Refining a nanobody against the sulfurtransferase TusE

TusE is a bacterial sulfurtransferase, known for relaying sulfur used in tRNA modification. The site considered here is a mostly helical surface where aromatic side chains lie among acidic and basic ones. The binder is a nanobody of 119 residues, numbered sequentially along the chain. All structures and binding effects described here come from computation, not experiment.

Target sequence: MDTGAGQDGATPQLGRHLRLLAGKEIAFDSEDFFWEFDDWSEAAVRELAKEAGLETMTEDHWKVIHFLRDFYAYNGRAPLNNKLKKGTGLSLLELEGLFPGGLKFGARRLAGLPNPKSCG

Starting nanobody: QVQLVESGGGMVQPGGSLRLSCAASGFTFSKSGMSWVRRAPGKGPEWVSYISQTGSTKLYADSVKGRFTISRDNAKNTLYLQMNSLKPEDTALYYCARGFSKDLEFAYWGQGTQVTVSS

Here is the predicted structure of the unmutated complex.
């Protein structure tokens, strides 16, 4: 039995797991946020969106996704809701209705932004 | 410093074509989505088109769909806008911008390039 085999001294990558999406192994955290910002692809996101019940990504979905990614890449942080409304040209009602899981577990997760609770 | 330098504008008759270029430096071009924005005489700025970092997503304002094509060459750090079937209402100063934002919060770099469509 490996009881002494570093269970306390070996820190597993808790929550870090690999998923095969669009033919690539991509790492995610325990809430299924992308582990690495740059592992993101539109092909992977289409598969994730289908799992969440979003069969088709419309232009408005991609506007939100790309605004979030471009804002984060430039600023190092997610935009607040006022900035998101202004940057996408969509109302908060429209934004909340676009994504199963809302803005946090829908839009932010699909955009590949870090988990707000990031363990890393 | 982020620098964006637009070129390729000029005068053209209605129905004509022009190809705009935007040379980019000061950031990792291949990791940024890019937009074209225009400002017509007497009007505020208008978002025209966006292309994602790999080119997988291309978005257009309704007024230019079917006539304009956005593209990019990441090896040359250059953004393009092919404008066909030009109309007098396309007359404007055209700017490229880093990112997508309908409120145009990202700064414009350079002076833009003038497109004039008239008989």
């Amino acid at each position: 039995m490996d009881t002494g085999a570093g269970q306390d001294g070996a820190t597993p990558q808790l929550g870090r797991h690999l998923r095969l999406l669009a033919g690539k192994e991509i790492a995610f955290d325990s809430e299924d946020f992308f582990w690495e910002f740059d592992d993101w692809s539109e092909a992977a996101v289409r598969e994730l969106a289908k799992e969440a019940g979003l069969e088709t990504m419309t232009e408005d979905h991609w506007k939100v996704i790309h605004f979030l990614r471009d804002f984060y890449a430039y600023n190092g942080r997610a935009p607040l809701n006022n900035k998101l409304k202004k940057g996408t040209g969509l109302s908060l009602l429209e934004l909340e209705g676009l994504f199963p899981g809302g803005l946090k577990f829908g839009a932010r997760r699909l955009a590949g932004l870090p988990n707000p609770k990031s363990c890393g | 410093q982020v620098q964006l330098v637009e070129s390729g504008g000029g005068m053209v008759q209605p129905g004509g074509s022009l190809r705009l270029s935007c040379a980019a430096s000061g950031f990792t071009f291949s990791k940024s989505g890019m937009s074209w924005v225009r400002r017509a005489p007497g009007k505020g700025p208008e978002w025209v088109s966006y292309i994602s970092q790999t080119g997988s997503t291309k978005l257009y304002a309704d007024s230019v769909k079917g006539r304009f094509t956005i593209s990019r060459d990441n090896a040359k750090n250059t953004l393009y806008l092919q404008m066909n079937s030009l109309k007098p209402e396309d007359t404007a100063l055209y700017y490229c911008a880093r990112g997508f934002s309908k409120d145009l919060e990202f700064a414009y770099w350079g002076q833009g390039t003038q497109v004039t469509v008239s008989s």

Each variant makes one swap in the parent sequence, meaning the best design so far, and is compared with it.

The first swap is T57R in CDR2, where threonine hydrogen bonds to target E42 and rests against W62 and H66. The prediction is a major setback. No reliable bound arrangement emerges, which suggests that the long arginine cannot fit where the compact threonine sits.

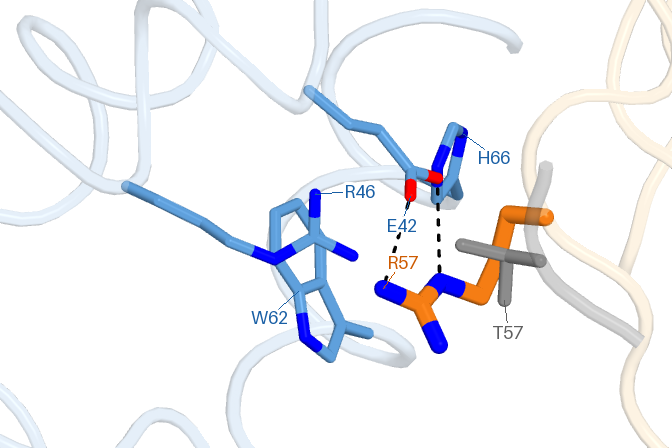
T57R near target E42, R46, W62 and H66, with the old side chain in gray, the new one in orange and target residues in blue. Dashes in these pictures mark polar contacts in a single prediction; a bond that most other predictions lack is treated as absent in the text.

F100N replaces a CDR3 phenylalanine that lies against target K63 and F67. When this swap is put into the binder, predicted affinity falls sharply. The complex cannot be modelled with confidence. A small polar amide is probably a poor substitute for the ring's broad nonpolar surface.

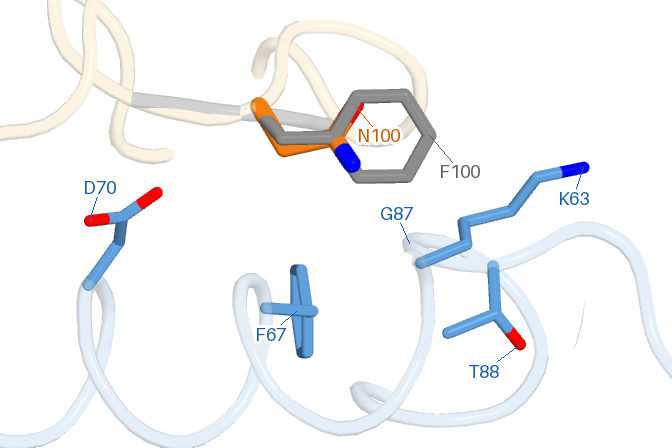
F100N with target K63, F67, D70, G87 and T88.

E105P replaces a CDR3 glutamate that forms a salt bridge with target K83. Bearing this swap, the binder is expected to bind less strongly. Proline makes no lasting contact, and binder K102 also loses its hold on target G87 and T88, so the swap may distort the loop as well as remove a charge pair.

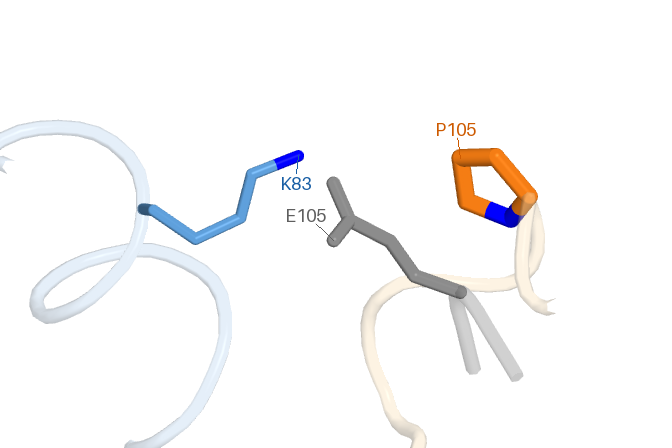
E105P beside target K83.

G99R places arginine at a CDR3 glycine that only grazes target D70. In this variant, the modelled hold on the target is much weaker. Although an acidic partner lies nearby, no dependable structure results, so contacts cannot explain the loss.

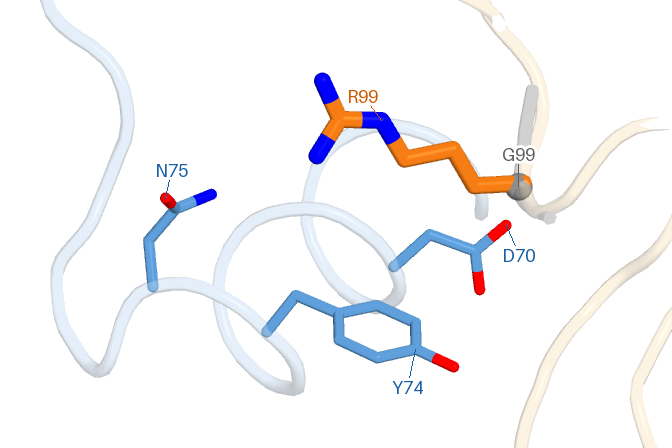
G99R with target D70, Y74 and N75.

S52R alters a CDR2 serine in faint contact with target E42 and H66. This variant's computed binding is far weaker than that of the parent sequence. The binder finds no convincing placement, perhaps because arginine needs more room than this spot offers.

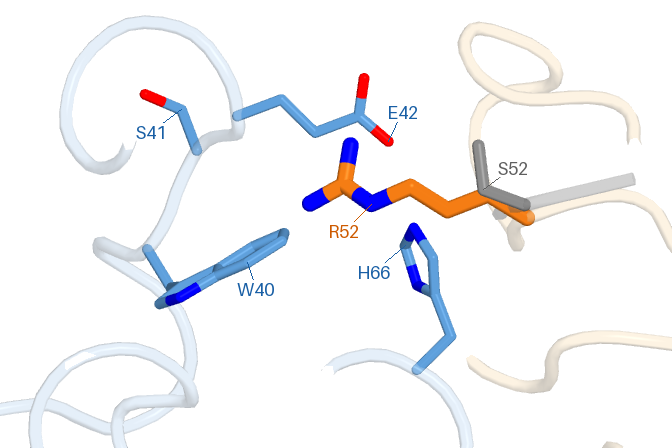
S52R with target W40, S41, E42 and H66.

S56G removes the side chain of a CDR2 serine that just brushes target E42. Should the binder carry this swap, its affinity is predicted to rise. Glycine makes only glancing contact with target E42 and R46, so the gain may come from backbone freedom that lets the loop settle. S56G is carried into the parent sequence.

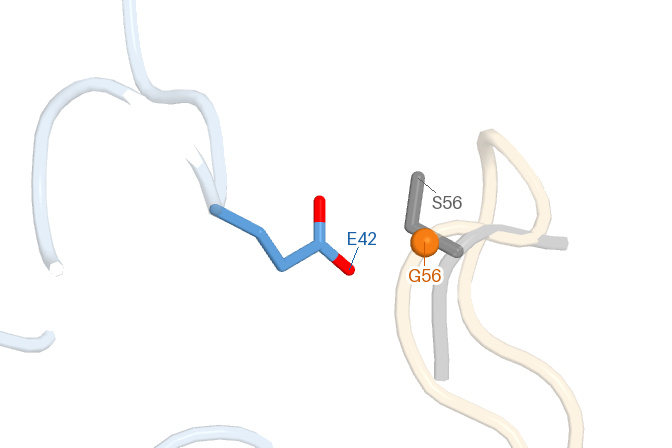
S56G beside target E42.

K102L changes a CDR3 lysine that rests on target T88, shares a backbone hydrogen bond with G87 and lies close to K63. The computed result is an improvement. Leucine keeps both the backbone bond and the contact with target T88, but brings no positive charge near K63. Relief of that repulsion, with a nonpolar surface still available for packing, is the likely reason. K102L joins S56G in the parent sequence.

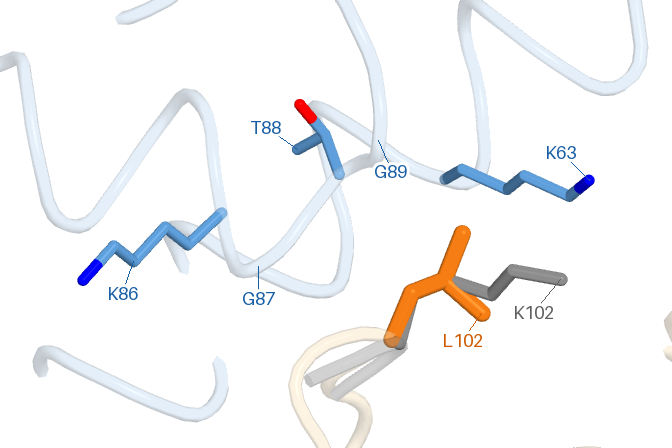
K102L with target K63, K86, G87, T88 and G89.

T57M replaces a threonine that now hydrogen bonds to target E42 and H66 and lies against W62 and H66. When methionine is put here, predicted affinity falls steeply. Only the contact with target W62 survives, and even a backbone bond to E42 is lost. Taken with T57R, this suggests a need for a short side chain with a well-placed hydroxyl.

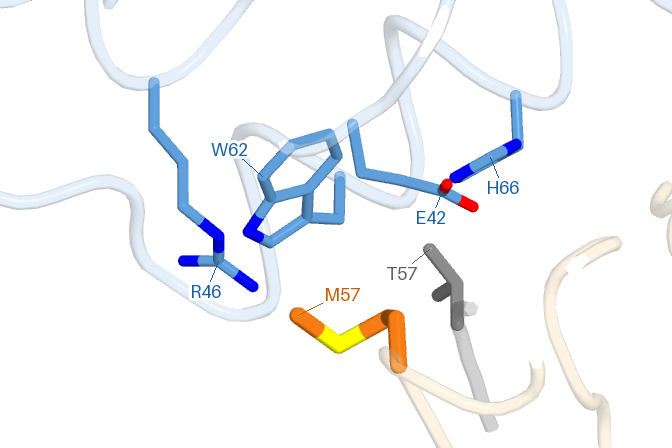
T57M with target E42, R46, W62 and H66.

G99Y puts an aromatic ring at the CDR3 glycine that skims target D70. Bearing this swap, the binder is expected to bind with about the same strength. Tyrosine lies against target D70 and Y74, while binder R98 loses its own contact with Y74, so gain and loss may cancel. Bulk alone is therefore unlikely to explain the G99R result. The parent sequence keeps glycine.

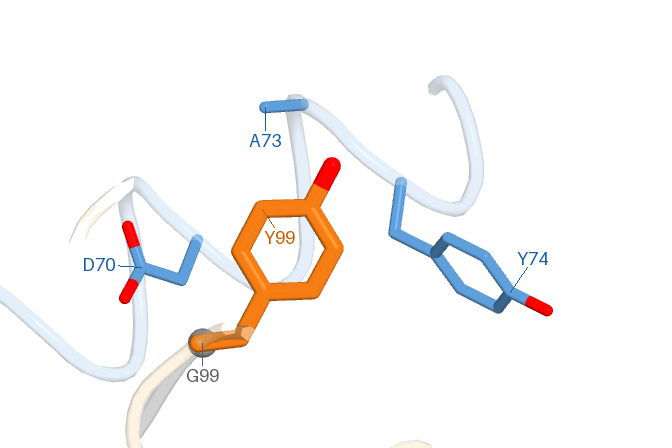
G99Y with target D70, A73 and Y74.

S52D changes a CDR2 serine that, in the current parent sequence, hydrogen bonds to target E42. In this variant, the modelled hold is far weaker. Aspartate touches target H66 but sets a negative charge beside E42. Binder L102 gains contact with target G87, while binder E105 loses its salt bridge to K83. Trading a hydrogen bond for repulsion is probably the main cost.

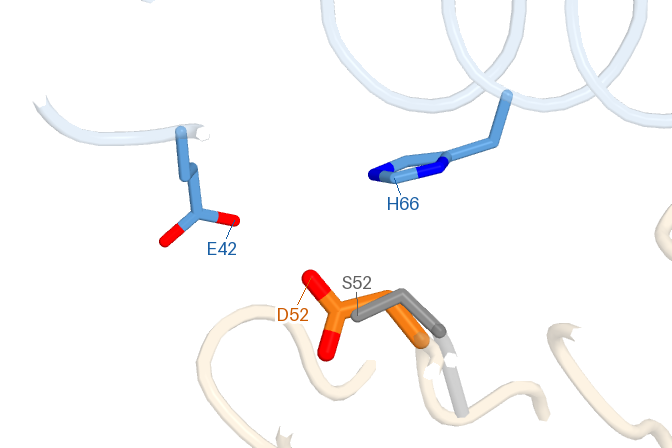
S52D with target E42 and H66.

G56I introduces a branched side chain at the CDR2 glycine that lightly touches target E42 and R46. This variant's computed binding is weaker than that of the parent sequence. Isoleucine rests on target E42, but neighbouring binder T57 loses its hydrogen bond to H66. A less flexible backbone may shift the threonine out of position.

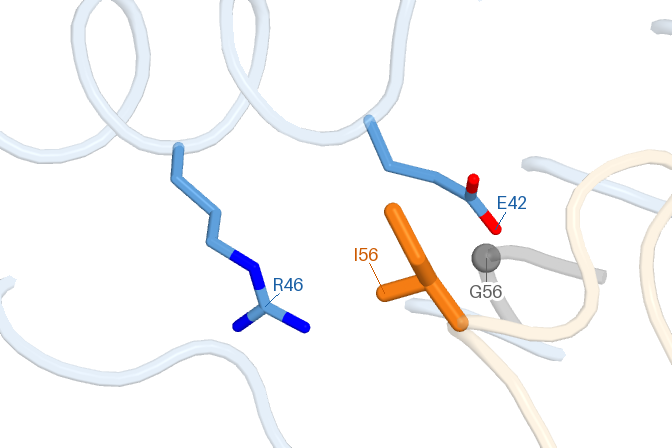
G56I with target E42 and R46.

T54F replaces a CDR2 threonine in marginal contact with target E42. Should the binder carry it, affinity is predicted to hold roughly steady. The phenylalanine finds no consistent partner, which suggests that this position lies outside the working interface. The swap is not kept.

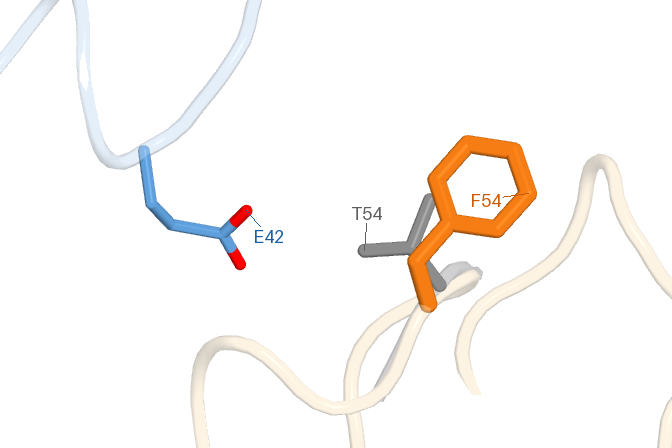
T54F beside target E42.

G56P places proline at the glycine that borders target E42 and R46. The prediction is a setback. Proline contacts target E42, but binder W47 comes away from target K63 and binder R98 from target Y74. Glycine now outperforms serine, isoleucine and proline here, consistent with a loop shape that it adopts most easily.

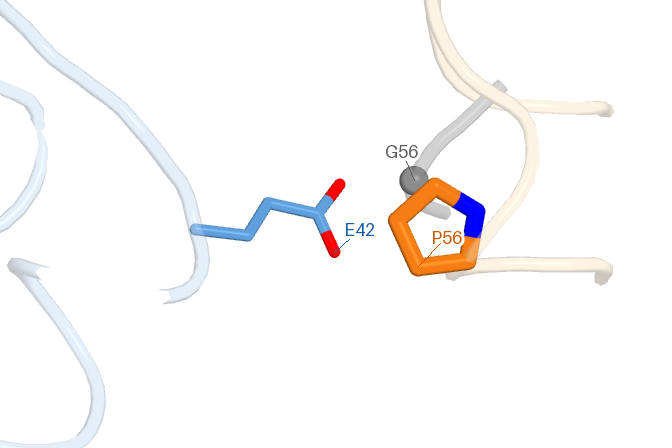
G56P beside target E42.

G99A adds a methyl group to the CDR3 glycine at the edge of target D70. When it is put into the binder, predicted affinity stays about level. Alanine touches target D70 and Y74, and binder S32 gains a hydrogen bond to Y74. The contacts do not explain why these additions bring no clear benefit, and the parent sequence is unchanged.

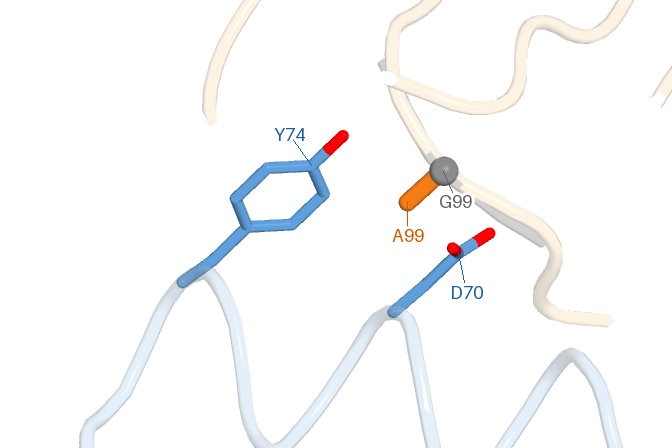
G99A with target D70 and Y74.

L102G removes the side chain of the leucine that rests on target T88 and bonds through its backbone to G87. Bearing this swap, the binder is expected to bind much less strongly. The backbone bond remains and binder Y108 gains a hydrogen bond to target Y74, but the T88 contact disappears. Losing the original lysine's charge thus seems insufficient: the position probably also needs a side chain that fills space and steadies the loop.

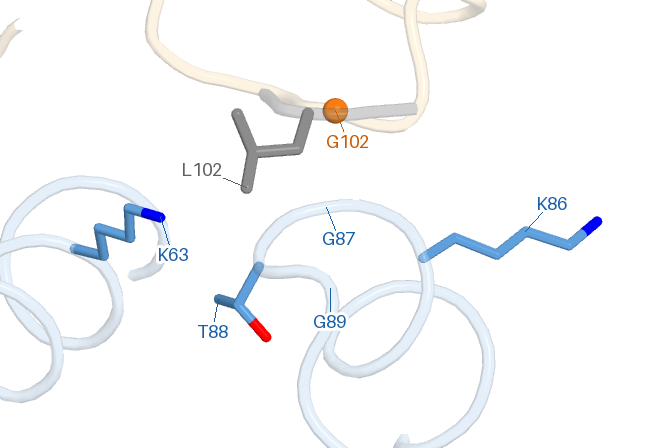
L102G with target K63, K86, G87, T88 and G89.

S101A takes the hydroxyl from a CDR3 serine lying against target F67. In this variant, the modelled hold is much weaker. Alanine still touches target F67, so the contacts do not account for the loss. The hydroxyl may help to maintain the shape of the loop.

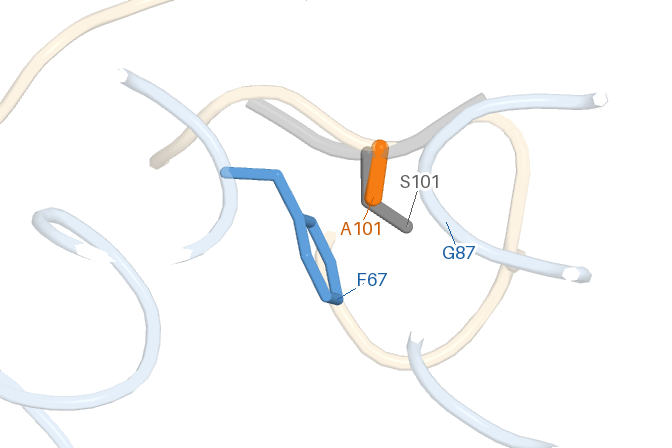
S101A with target F67 and G87.

Y50N replaces a CDR2 tyrosine that hydrogen bonds to target H66 and D70 and leans on H66. This variant's computed binding is weaker than that of the parent sequence. Asparagine makes no stable contact, probably because it is too short, and the interface rearranges. Binder G33 gains a backbone bond to target D70, and binder S52 and F100 settle against H66, while binder W47, F100 and L102 lose their contacts with target K63, F67 and T88, respectively.

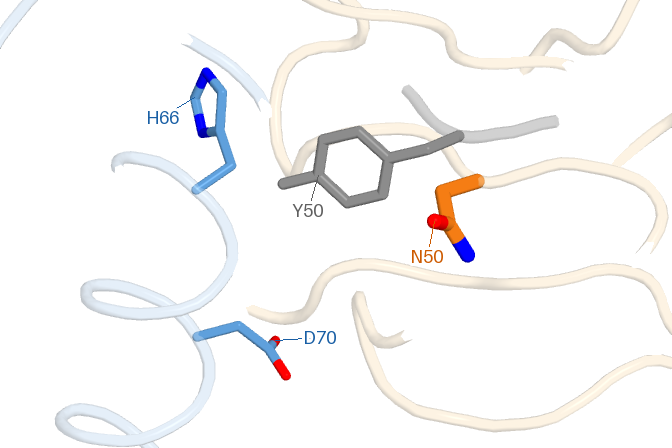
Y50N with target H66 and D70.

The best design overall is S56G+K102L. It is predicted to bind far better than the starting nanobody, and its interface is modelled with confidence.

Final nanobody: QVQLVESGGGMVQPGGSLRLSCAASGFTFSKSGMSWVRRAPGKGPEWVSYISQTGGTKLYADSVKGRFTISRDNAKNTLYLQMNSLKPEDTALYYCARGFSLDLEFAYWGQGTQVTVSS

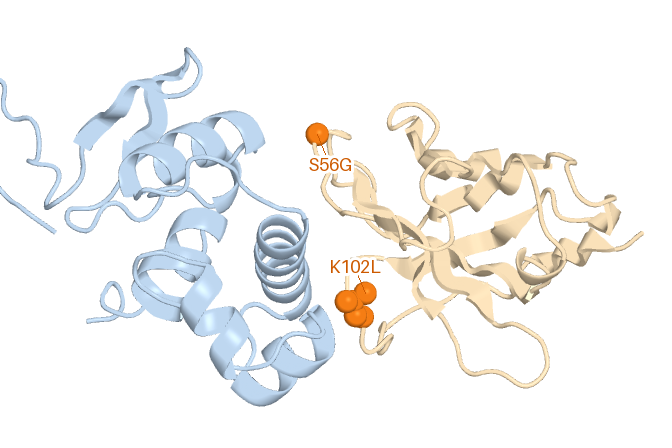
The whole final complex, with the target in pale blue, the binder in pale orange and the S56G+K102L changes as orange spheres.

Against this site, the predictions favor a CDR2 that offers well-placed hydroxyl groups: binder Y50 reaching target H66 and D70, a small S52 bonding to E42, and a compact T57 bonding to E42 and H66 while resting on W62. Glycine is preferred at binder position 56, apparently for its backbone freedom. In CDR3, they favor the aromatic F100 against target K63 and F67, serine at 101, an uncharged leucine at 102 against target T88, and the acidic E105 paired with target K83. Salt bridges from binder D103 to target K83 and from binder K65 to target E59 also appear in the final model, though no variant tests them.

The predictions disfavor long side chains at binder position 57, charged ones at 52, arginine at 99, isoleucine or proline at 56, proline at 105, and a positive charge at 102 beside target K63. They also argue against trimming the side chains at 50, 100, 101 or 102. Position 54 tolerates phenylalanine, and 99 tolerates alanine or tyrosine, but with no predicted gain.